Client: An aspartate stands at the start of a target helix, in the middle of the site this nanobody covers. The target is a winged helix DNA-binding domain-containing protein.

Target sequence: MPELPELNPVIHGKLRLALLSLLSGVDEAEFTWLRSRTGSTDGNLGAQLMKLEEAGYVTVEKRFVQRKPQTLYRMTEAGRAALTEYVQALKQLLGGAIVS

Starting nanobody: QVKLEESGGGLVQAGGSLRLSCAASGSTDSIHVMGWFRQAPGKEREFVADIRWSDDSTYYADSVKGRFTIYRDNYKNTVYLQMNSLKPEDTAVYYCNAILLPLYDYYWGQGTQVTVSS

Here is the predicted structure of the unmutated complex.
Amino acid sequence: MPELPELNPVIHGKLRLALLSLLSGVDEAEFTWLRSRTGSTDGNLGAQLMKLEEAGYVTVEKRFVQRKPQTLYRMTEAGRAALTEYVQALKQLLGGAIVS
Amino acid sequence: QVKLEESGGGLVQAGGSLRLSCAASGSTDSIHVMGWFRQAPGKEREFVADIRWSDDSTYYADSVKGRFTIYRDNYKNTVYLQMNSLKPEDTAVYYCNAILLPLYDYYWGQGTQVTVSS
């Protein structure tokens, strides 16, 4: 009996999927921009971004430019590939019934 | 640049109450948010509640709304989590978390065990 496709558990989270989707559409994003777009709390957002960083799907750069602080997130090539694979697995799980 | 020390965990019967405390020391002037996460065996660490230092705004996970209350002591750099109407599913290690400005650096405590018996 064929098994159902597995969904990447790092990506198959409500906020983590949203974060990867947002990051896929920009070169980089500030922490505060991601917070506003997701409507998340600072604590939960930070914890979820850390999980994505630990998985190698995002990177974070924390710096001062002209004494102004910046905390910037970017999707990695591995993150983009994992998101693509996740979407393909989701399509297969749904059997095409929702995607016309 | 901060150290977080949790206390107040323990064993309690379902329906009971506990209060967790987390004291911050070190570079505490930079604290933006303090709060709590929890992790049950075999599960991901999940958000419970946090409080913003600037205006005391609070946020709760849906699973604890109405039962848990987060608050802080303005003079002690300490956050509290009052946990009422405890259920066996609240059993977890509870971790204190702090977020510091200006770079949103995250700090974690060592965790304190809460066990709710049925």
């Amino acid at each position: 009996m064929p098994e159902l496709p597995e969904l990447n558990p790092v990506i198959h989270g409500k906020l983590r999927l949203a974060l990867l989707s947002l990051l896929s559409g920009v070169d980089e994003a500030e922490f505060t921009w991601l917070r506003s777009r997701t409507g998340s709390t600072d604590g939960n957002l930070g914890a979820q971004l850390m999980k994505l960083e630990e998985a190698g799907y995002v990177t974070v750069e924390k710096r001062f430019v002209q004494r102004k602080p910046q905390t910037l997130y970017r999707m990695t090539e591995a993150g983009r590939a994992a998101l693509t694979e996740y979407v393909q697995a989701l399509k297969q799980l749904l059997g095409g019934a929702i995607v016309s | 640049q901060v150290k977080l020390e949790e206390s107040g965990g323990g064993l309690v019967q379902a329906g009971g109450s506990l209060r967790l405390s987390c004291a911050a020391s070190g570079s505490t002037d930079s604290i933006h948010v303090m709060g709590w996460f929890r992790q049950a065996p075999g599960k991901e660490r999940e958000f419970v509640a946090d409080i913003r230092w600037s205006d005391d705004s609070t946020y709760y996970a849906d699973s604890v709304k109405g039962r848990f209350t987060i608050y802080r002591d303005n003079y002690k750099n300490t956050v509290y989590l009052q946990m009422n109407s405890l259920k066996p599913e609240d059993t977890a290690v509870y971790y204190c978390n702090a977020i510091l400005l200006p770079l949103y650096d995250y700090y974690w405590g060592q965790g304190t065990q809460v066990t709710v018996s049925s």

How do they meet?

Consultant: Every structure and outcome here is computed rather than measured. Numbering runs sequentially along each chain, without an antibody scheme. That aspartate is the target's Asp42, touched by the binder's His32, Val33, Ile99 and Tyr106. The binder's CDR2 and framework cover the surrounding stretch from Thr41 to Ala47, while CDR3 reaches the target strands bearing Lys62 and Phe64. Each step edits the best binder so far, the parent sequence.

Client: Suppose I99F is present. Does the nanobody become a poorer binder?

Consultant: Yes, it is predicted to be poorer. Ile99 in CDR3 rests against the target's Asp42, and with phenylalanine no reliable pose emerges. The ring may be too bulky so near the helix.

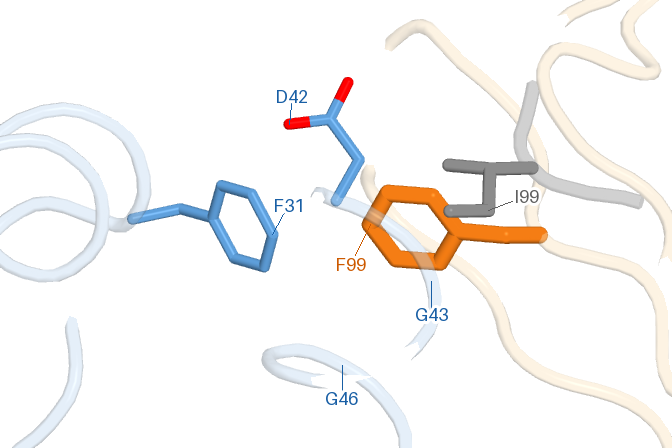
I99F, with the old side chain gray, the new one orange, and target residues Phe31, Asp42, Gly43 and Gly46 blue. Each close-up shows one of several predicted models, with close polar atoms joined by dashes; the text counts only contacts that most of the models share.

Client: Describe how the D50R variant binds compared with the parent sequence.

Consultant: It is predicted to bind far more weakly. Asp50 in CDR2 hydrogen-bonds to the backbone of the target's Gly43, whereas the arginine variant cannot be placed with confidence. A helix's first turn exposes backbone NH groups, which probably welcome a carboxylate and suit a long cation badly.

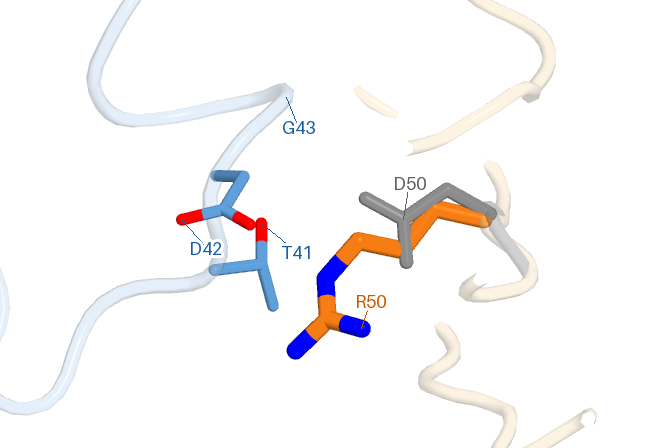
D50R laid onto the parent's pose, beside target Thr41, Asp42 and Gly43.

Client: True or false: P102S binds less tightly than the parent sequence.

Consultant: True, and the predicted loss is large. Pro102 in CDR3 lies against the target's Phe64 and Pro69; serine leaves the docking uncertain. It likely gives up both nonpolar contact and the ring that stiffens the loop.

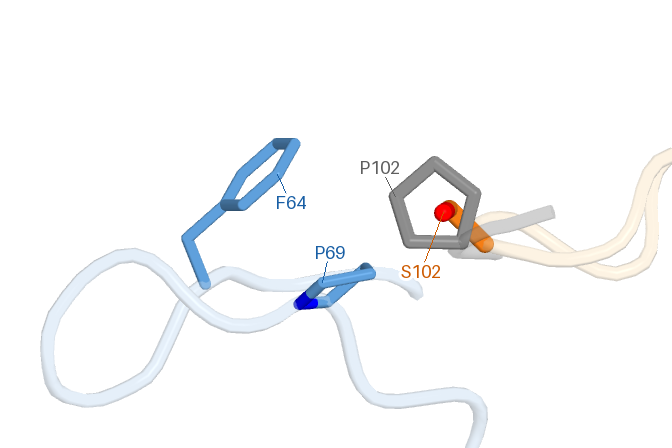
P102S with target Phe64 and Pro69.

Client: Is V33T predicted to improve on the parent sequence?

Consultant: No, it is a setback. Val33 in CDR1 touches the target's Asp42, and the threonine variant has no dependable pose. The two side chains are similar in shape, so the cost may come from partly burying a hydroxyl in place of a methyl.

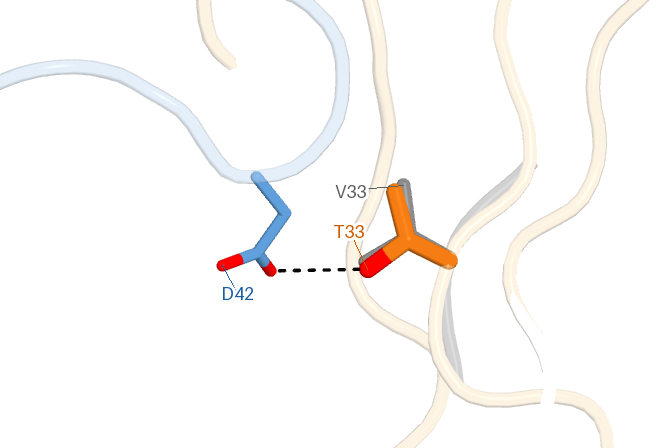
V33T with target Asp42.

Client: Suppose the binder carries Y106P. Is it poorer for that?

Consultant: Yes, much poorer in the prediction. Tyr106 in CDR3 contacts the target's Gly46 and Met50 and hydrogen-bonds to the backbone of Asp42 and Gly46. With proline, no convincing complex forms. Proline restricts the backbone and has little reach, so it may distort this end of the loop and leave Met50 uncovered.

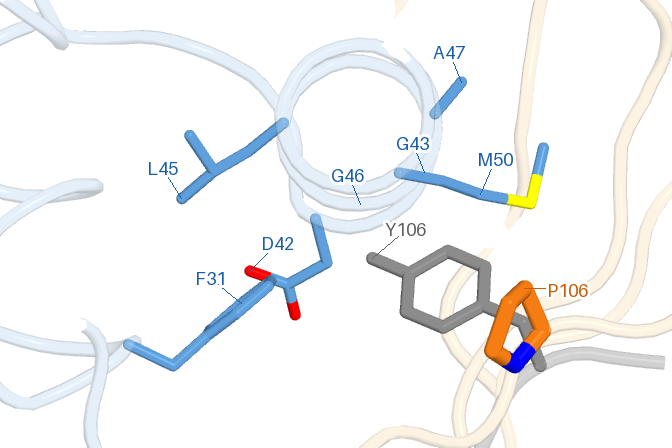
Y106P with target residues including Asp42, Gly46 and Met50.

Client: How does D105Y bind compared with the parent sequence?

Consultant: Far more weakly, as modelled. Asp105 in CDR3 forms a salt bridge with the target's Lys62, and the tyrosine variant finds no settled placement. A bulky neutral ring cannot supply that charge pairing, which plausibly explains the loss.

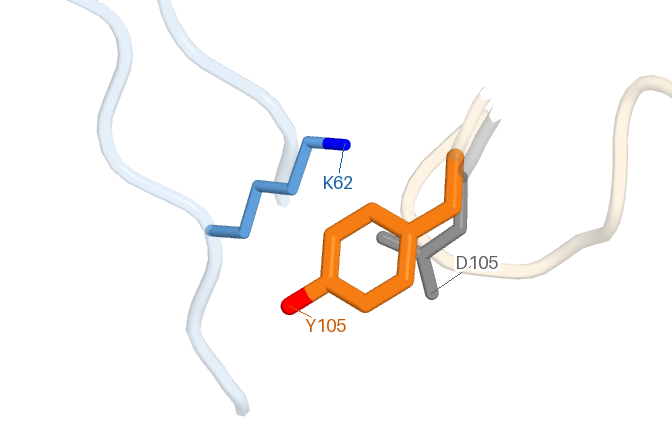
D105Y superimposed on the parent's pose, beside target Lys62.

Client: True or false: Y106L binds less tightly than the parent sequence.

Consultant: False; it is predicted to bind more tightly, and the edit is carried forward. Leucine gives up tyrosine's hydrogen bonds and its contact with the target's Gly46, but stays against Met50. Meanwhile the binder's Asp50 gains a hydrogen bond to target Thr41, and its Trp108 meets target Ala47. A smaller hydrophobic side chain may let the neighbours settle closer, and the tyrosine's hydrogen bonds appear dispensable.

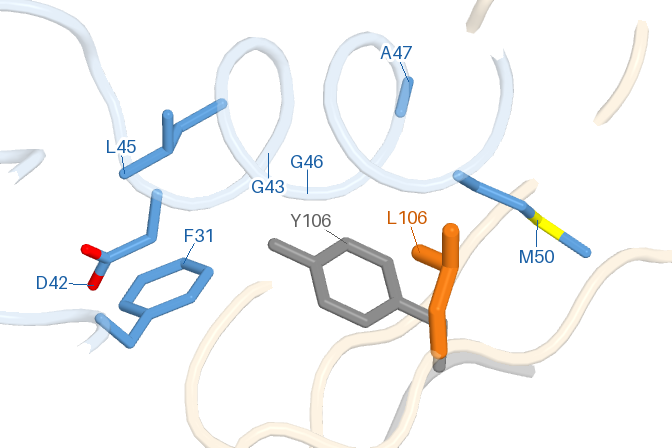
Y106L with target residues including Gly46, Ala47 and Met50.

Client: Is D50F expected to improve on this new parent sequence?

Consultant: No, it falls far behind. The binder's Asp50 now hydrogen-bonds to the target's Thr41, and phenylalanine yields no trustworthy pose. Its ring cannot replace that bond and probably crowds a polar spot.

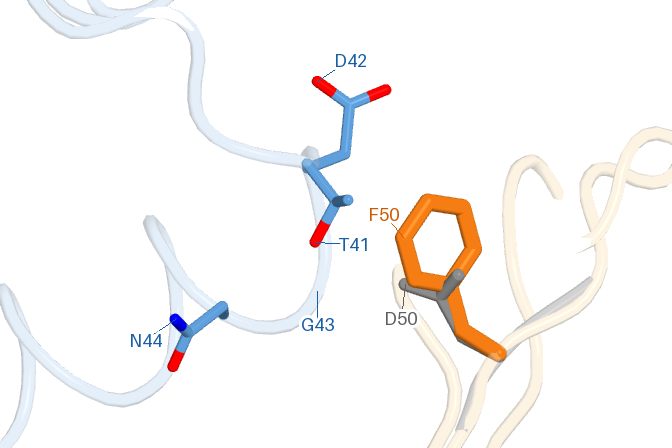
D50F laid onto the parent's pose, beside target Thr41 through Asn44.

Client: Suppose P102Q is present. Does binding suffer?

Consultant: Yes, computed binding is weaker. Proline touches both Phe64 and Pro69 of the target, while glutamine keeps only Pro69. A flexible polar side chain seems a poor substitute for a compact ring against an aromatic face.

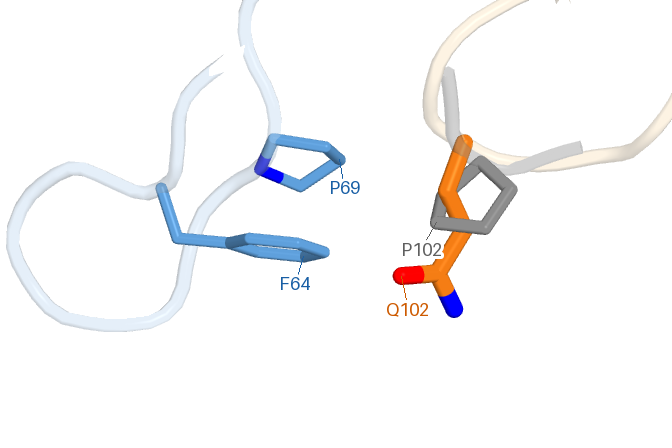
P102Q with target Phe64 and Pro69.

Client: Describe how D50W compares with the parent sequence.

Consultant: Its predicted binding is much weaker. The edit removes the carboxylate that bonds to the target's Thr41, and the binder's position becomes uncertain. Tryptophan is probably both too large and too nonpolar for the tip of this helix.

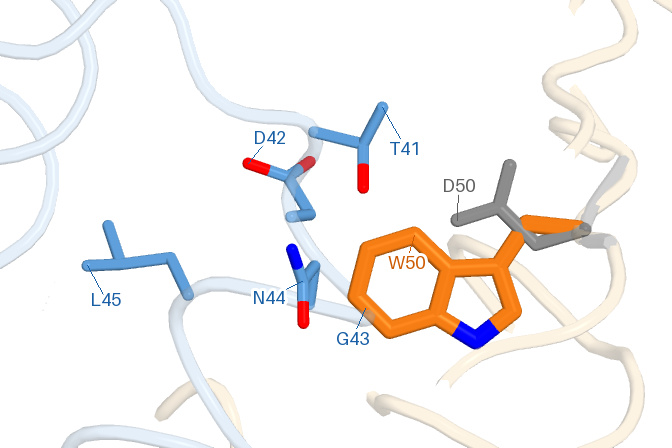
D50W overlaid on the parent's pose, beside target Thr41 through Leu45.

Client: True or false: D105E binds less tightly than the parent sequence.

Consultant: True, by a wide predicted margin. Aspartate pairs with the target's Lys62, yet glutamate gives no reliable complex despite having the same charge. Taken with the tyrosine result, this suggests that the position needs short reach as well as charge, though the contacts do not show why one methylene costs so much.

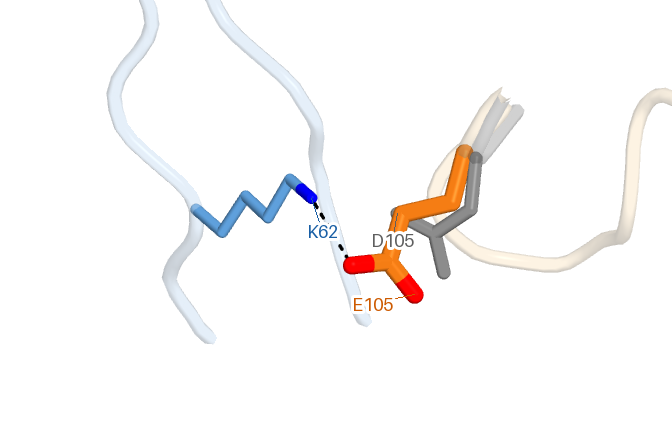
D105E with target Lys62.

Client: Is D50E predicted to be an improvement on the parent sequence?

Consultant: Yes, a large one, and it joins Y106L in the parent sequence. Where aspartate bonds to the target's Thr41, glutamate hydrogen-bonds to the backbone of both Asp42 and Gly43. The extra methylene apparently lets the carboxylate cap the helix's exposed NH groups. It also comes near the negative charge of Asp42, a cost that the new bonds seem to outweigh.

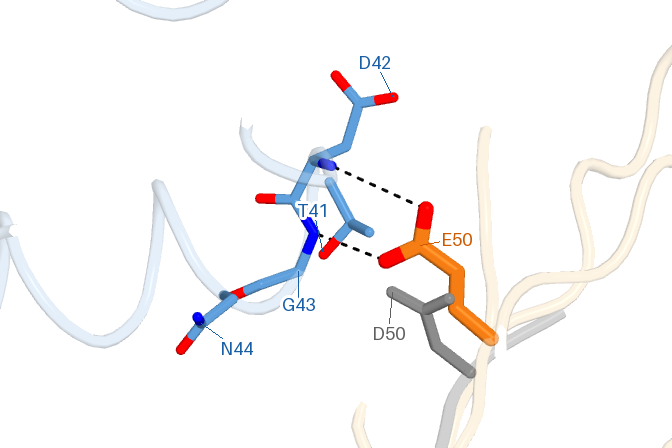
D50E with target Thr41, Asp42, Gly43 and Asn44.

Client: Suppose E50L follows. Does that make a poorer binder?

Consultant: Yes, a far poorer one by prediction. Leucine's side chain cannot make glutamate's bonds to the target backbone at Asp42 and Gly43, and no clear pose results. Since leucine is modest in size, this points to a need for the carboxylate itself, beyond simply avoiding bulk.

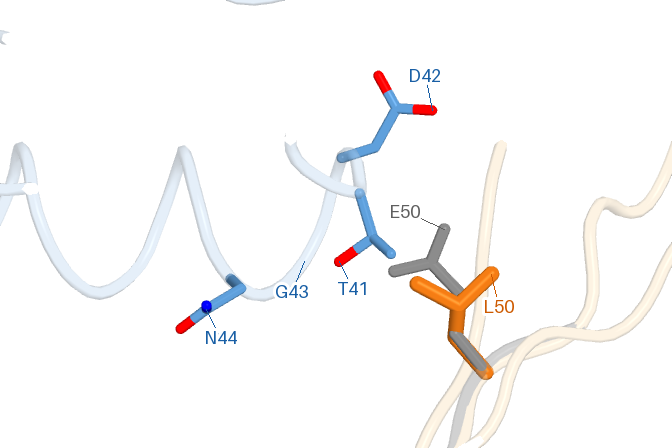
E50L laid onto the parent's pose, beside target Thr41 through Asn44.

Client: How does Y104K bind relative to the parent sequence?

Consultant: It is expected to bind much more weakly. Tyr104 in CDR3 lies against the target's Phe31 and Thr32. Lysine keeps Phe31, loses Thr32 and brings a positive charge near the target's Arg35. Lost packing and repulsion probably both contribute, and a new contact between binder Glu50 and target Thr41 does not compensate.

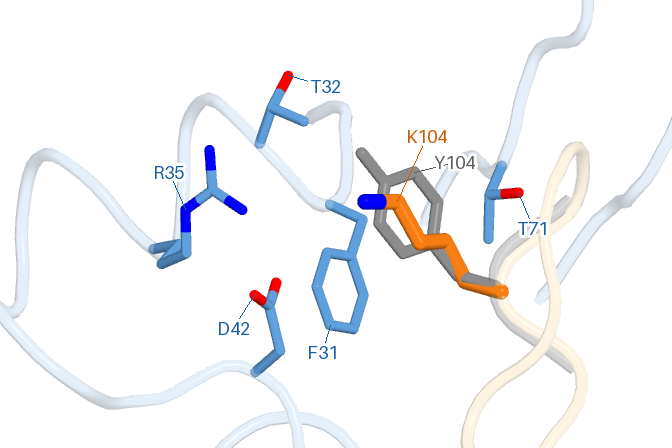
Y104K with target residues including Phe31, Thr32 and Arg35.

Client: True or false: Y59L binds less tightly than the parent sequence.

Consultant: True, far less tightly in the model. Tyr59 in CDR2 leans on the target's Thr41, but so does leucine, so the contacts do not explain the result. The broad ring may cover that loop residue in a way a branched side chain cannot.

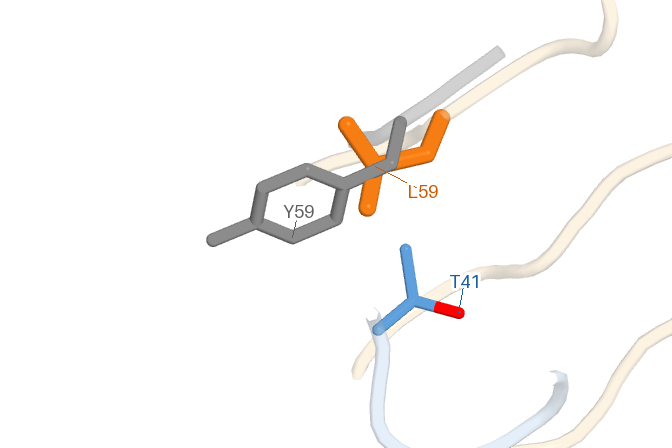
Y59L with target Thr41.

Client: Is H32D predicted to be an advance on the parent sequence?

Consultant: Yes, an improvement, and it is kept. His32 in CDR1 touches and hydrogen-bonds to the target's Asp42; aspartate loses both contacts and puts like charges close together, which alone looks unfavorable. Elsewhere, however, binder Glu50 gains contact with target Thr41 and is no longer close to the charge of Asp42, while binder Ile99 meets target Gly43. The benefit may come from this resettling of the interface.

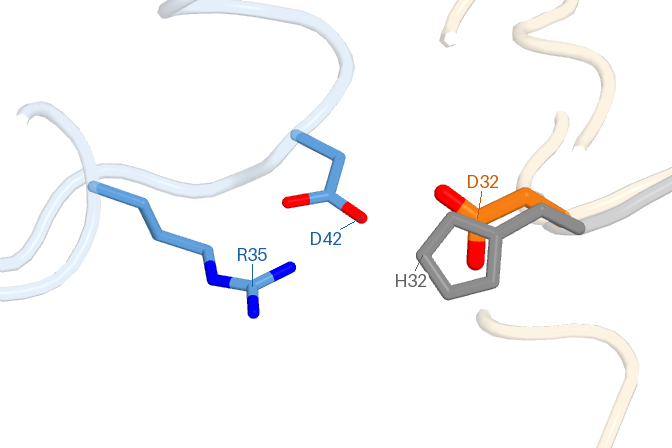
H32D with target Arg35 and Asp42.

Client: Suppose Y104N is added. Is the binder poorer?

Consultant: Yes, predicted binding drops sharply. Asparagine keeps the target's Phe31 and adds a hydrogen bond to Thr71, but loses Thr32. Binder Phe47 gains contact with target Thr41, yet two like-charge pairs appear: binder Glu50 with target Asp42, and binder Arg52 with target Arg35. One new hydrogen bond apparently cannot replace the ring's packing.

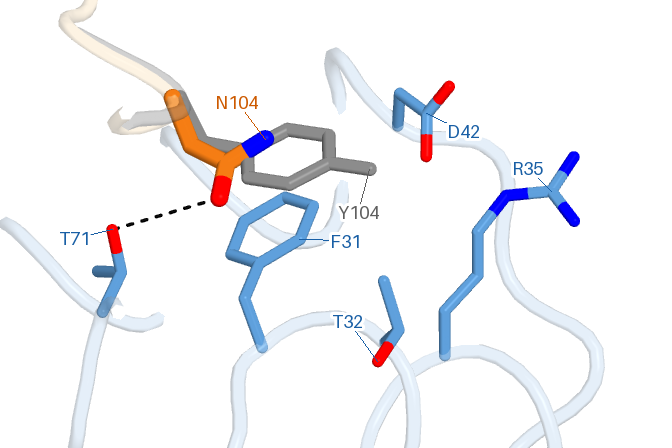
Y104N with target residues including Phe31, Thr32 and Thr71.

Client: Describe how Y104E binds compared with the parent sequence.

Consultant: Far more weakly, according to the prediction. Tyrosine spans the target's Phe31 and Thr32, while the glutamate variant has no credible pose, even with the target's Arg35 nearby as a possible partner. Positive, neutral and negative replacements all fare badly, which suggests that the aromatic ring is what matters.

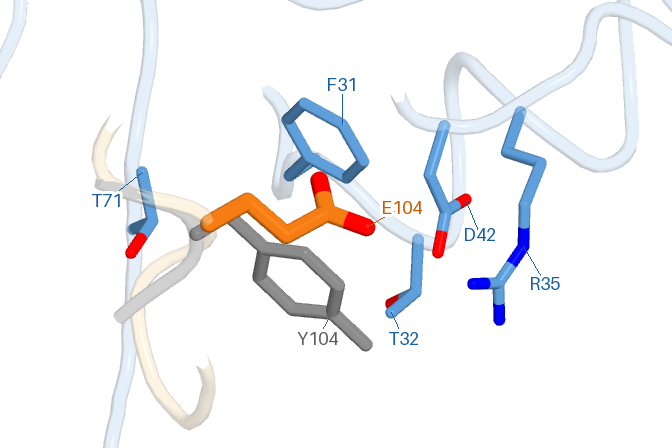
Y104E overlaid on the parent's pose, with target residues including Phe31, Thr32 and Arg35.

Client: Which design comes out best overall?

Consultant: H32D+D50E+Y106L, which has a confidently modelled interface and is predicted to bind far better than the starting nanobody.

Its sequence: QVKLEESGGGLVQAGGSLRLSCAASGSTDSIDVMGWFRQAPGKEREFVAEIRWSDDSTYYADSVKGRFTIYRDNYKNTVYLQMNSLKPEDTAVYYCNAILLPLYDLYWGQGTQVTVSS

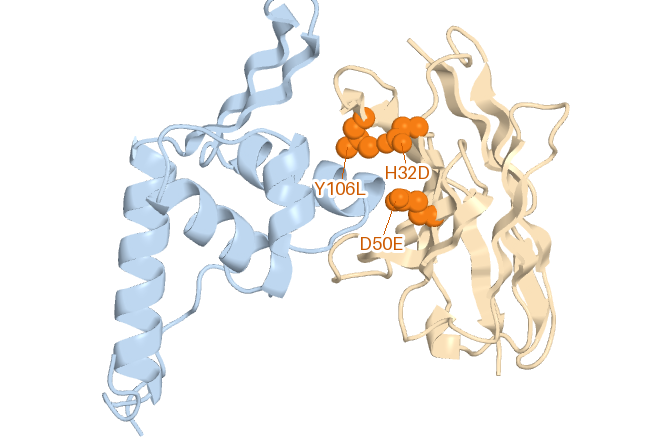
The whole final complex, with the target pale blue, the binder pale orange and the side chains that differ from the start as orange spheres.

Client: What does this target want from a binder?

Consultant: At the helix start, the predictions favor glutamate at binder position 50, long enough to reach the backbone of target Asp42 and Gly43. Aromatic, aliphatic and positive replacements there all do badly. Around it they favor keeping the binder's Val33, Tyr59 and Ile99, and they prefer aspartate to histidine at 32, probably for indirect reasons.

In CDR3 they favor proline at 102 against target Phe64 and Pro69, tyrosine at 104 over Phe31 and Thr32, aspartate at 105 for Lys62, and leucine at 106 against Met50. The binder's Phe37, Glu44, Phe47, Leu103 and Trp108 also make contacts, but no step tests them.

They disfavor added bulk at binder position 99, polar substitutes at 33 and 102, loss of the rings at 59 and 104, and proline at 106. Each acid also seems to need the length that fits its partner: the same change from aspartate to glutamate brings a large predicted gain at 50 and a large loss at 105.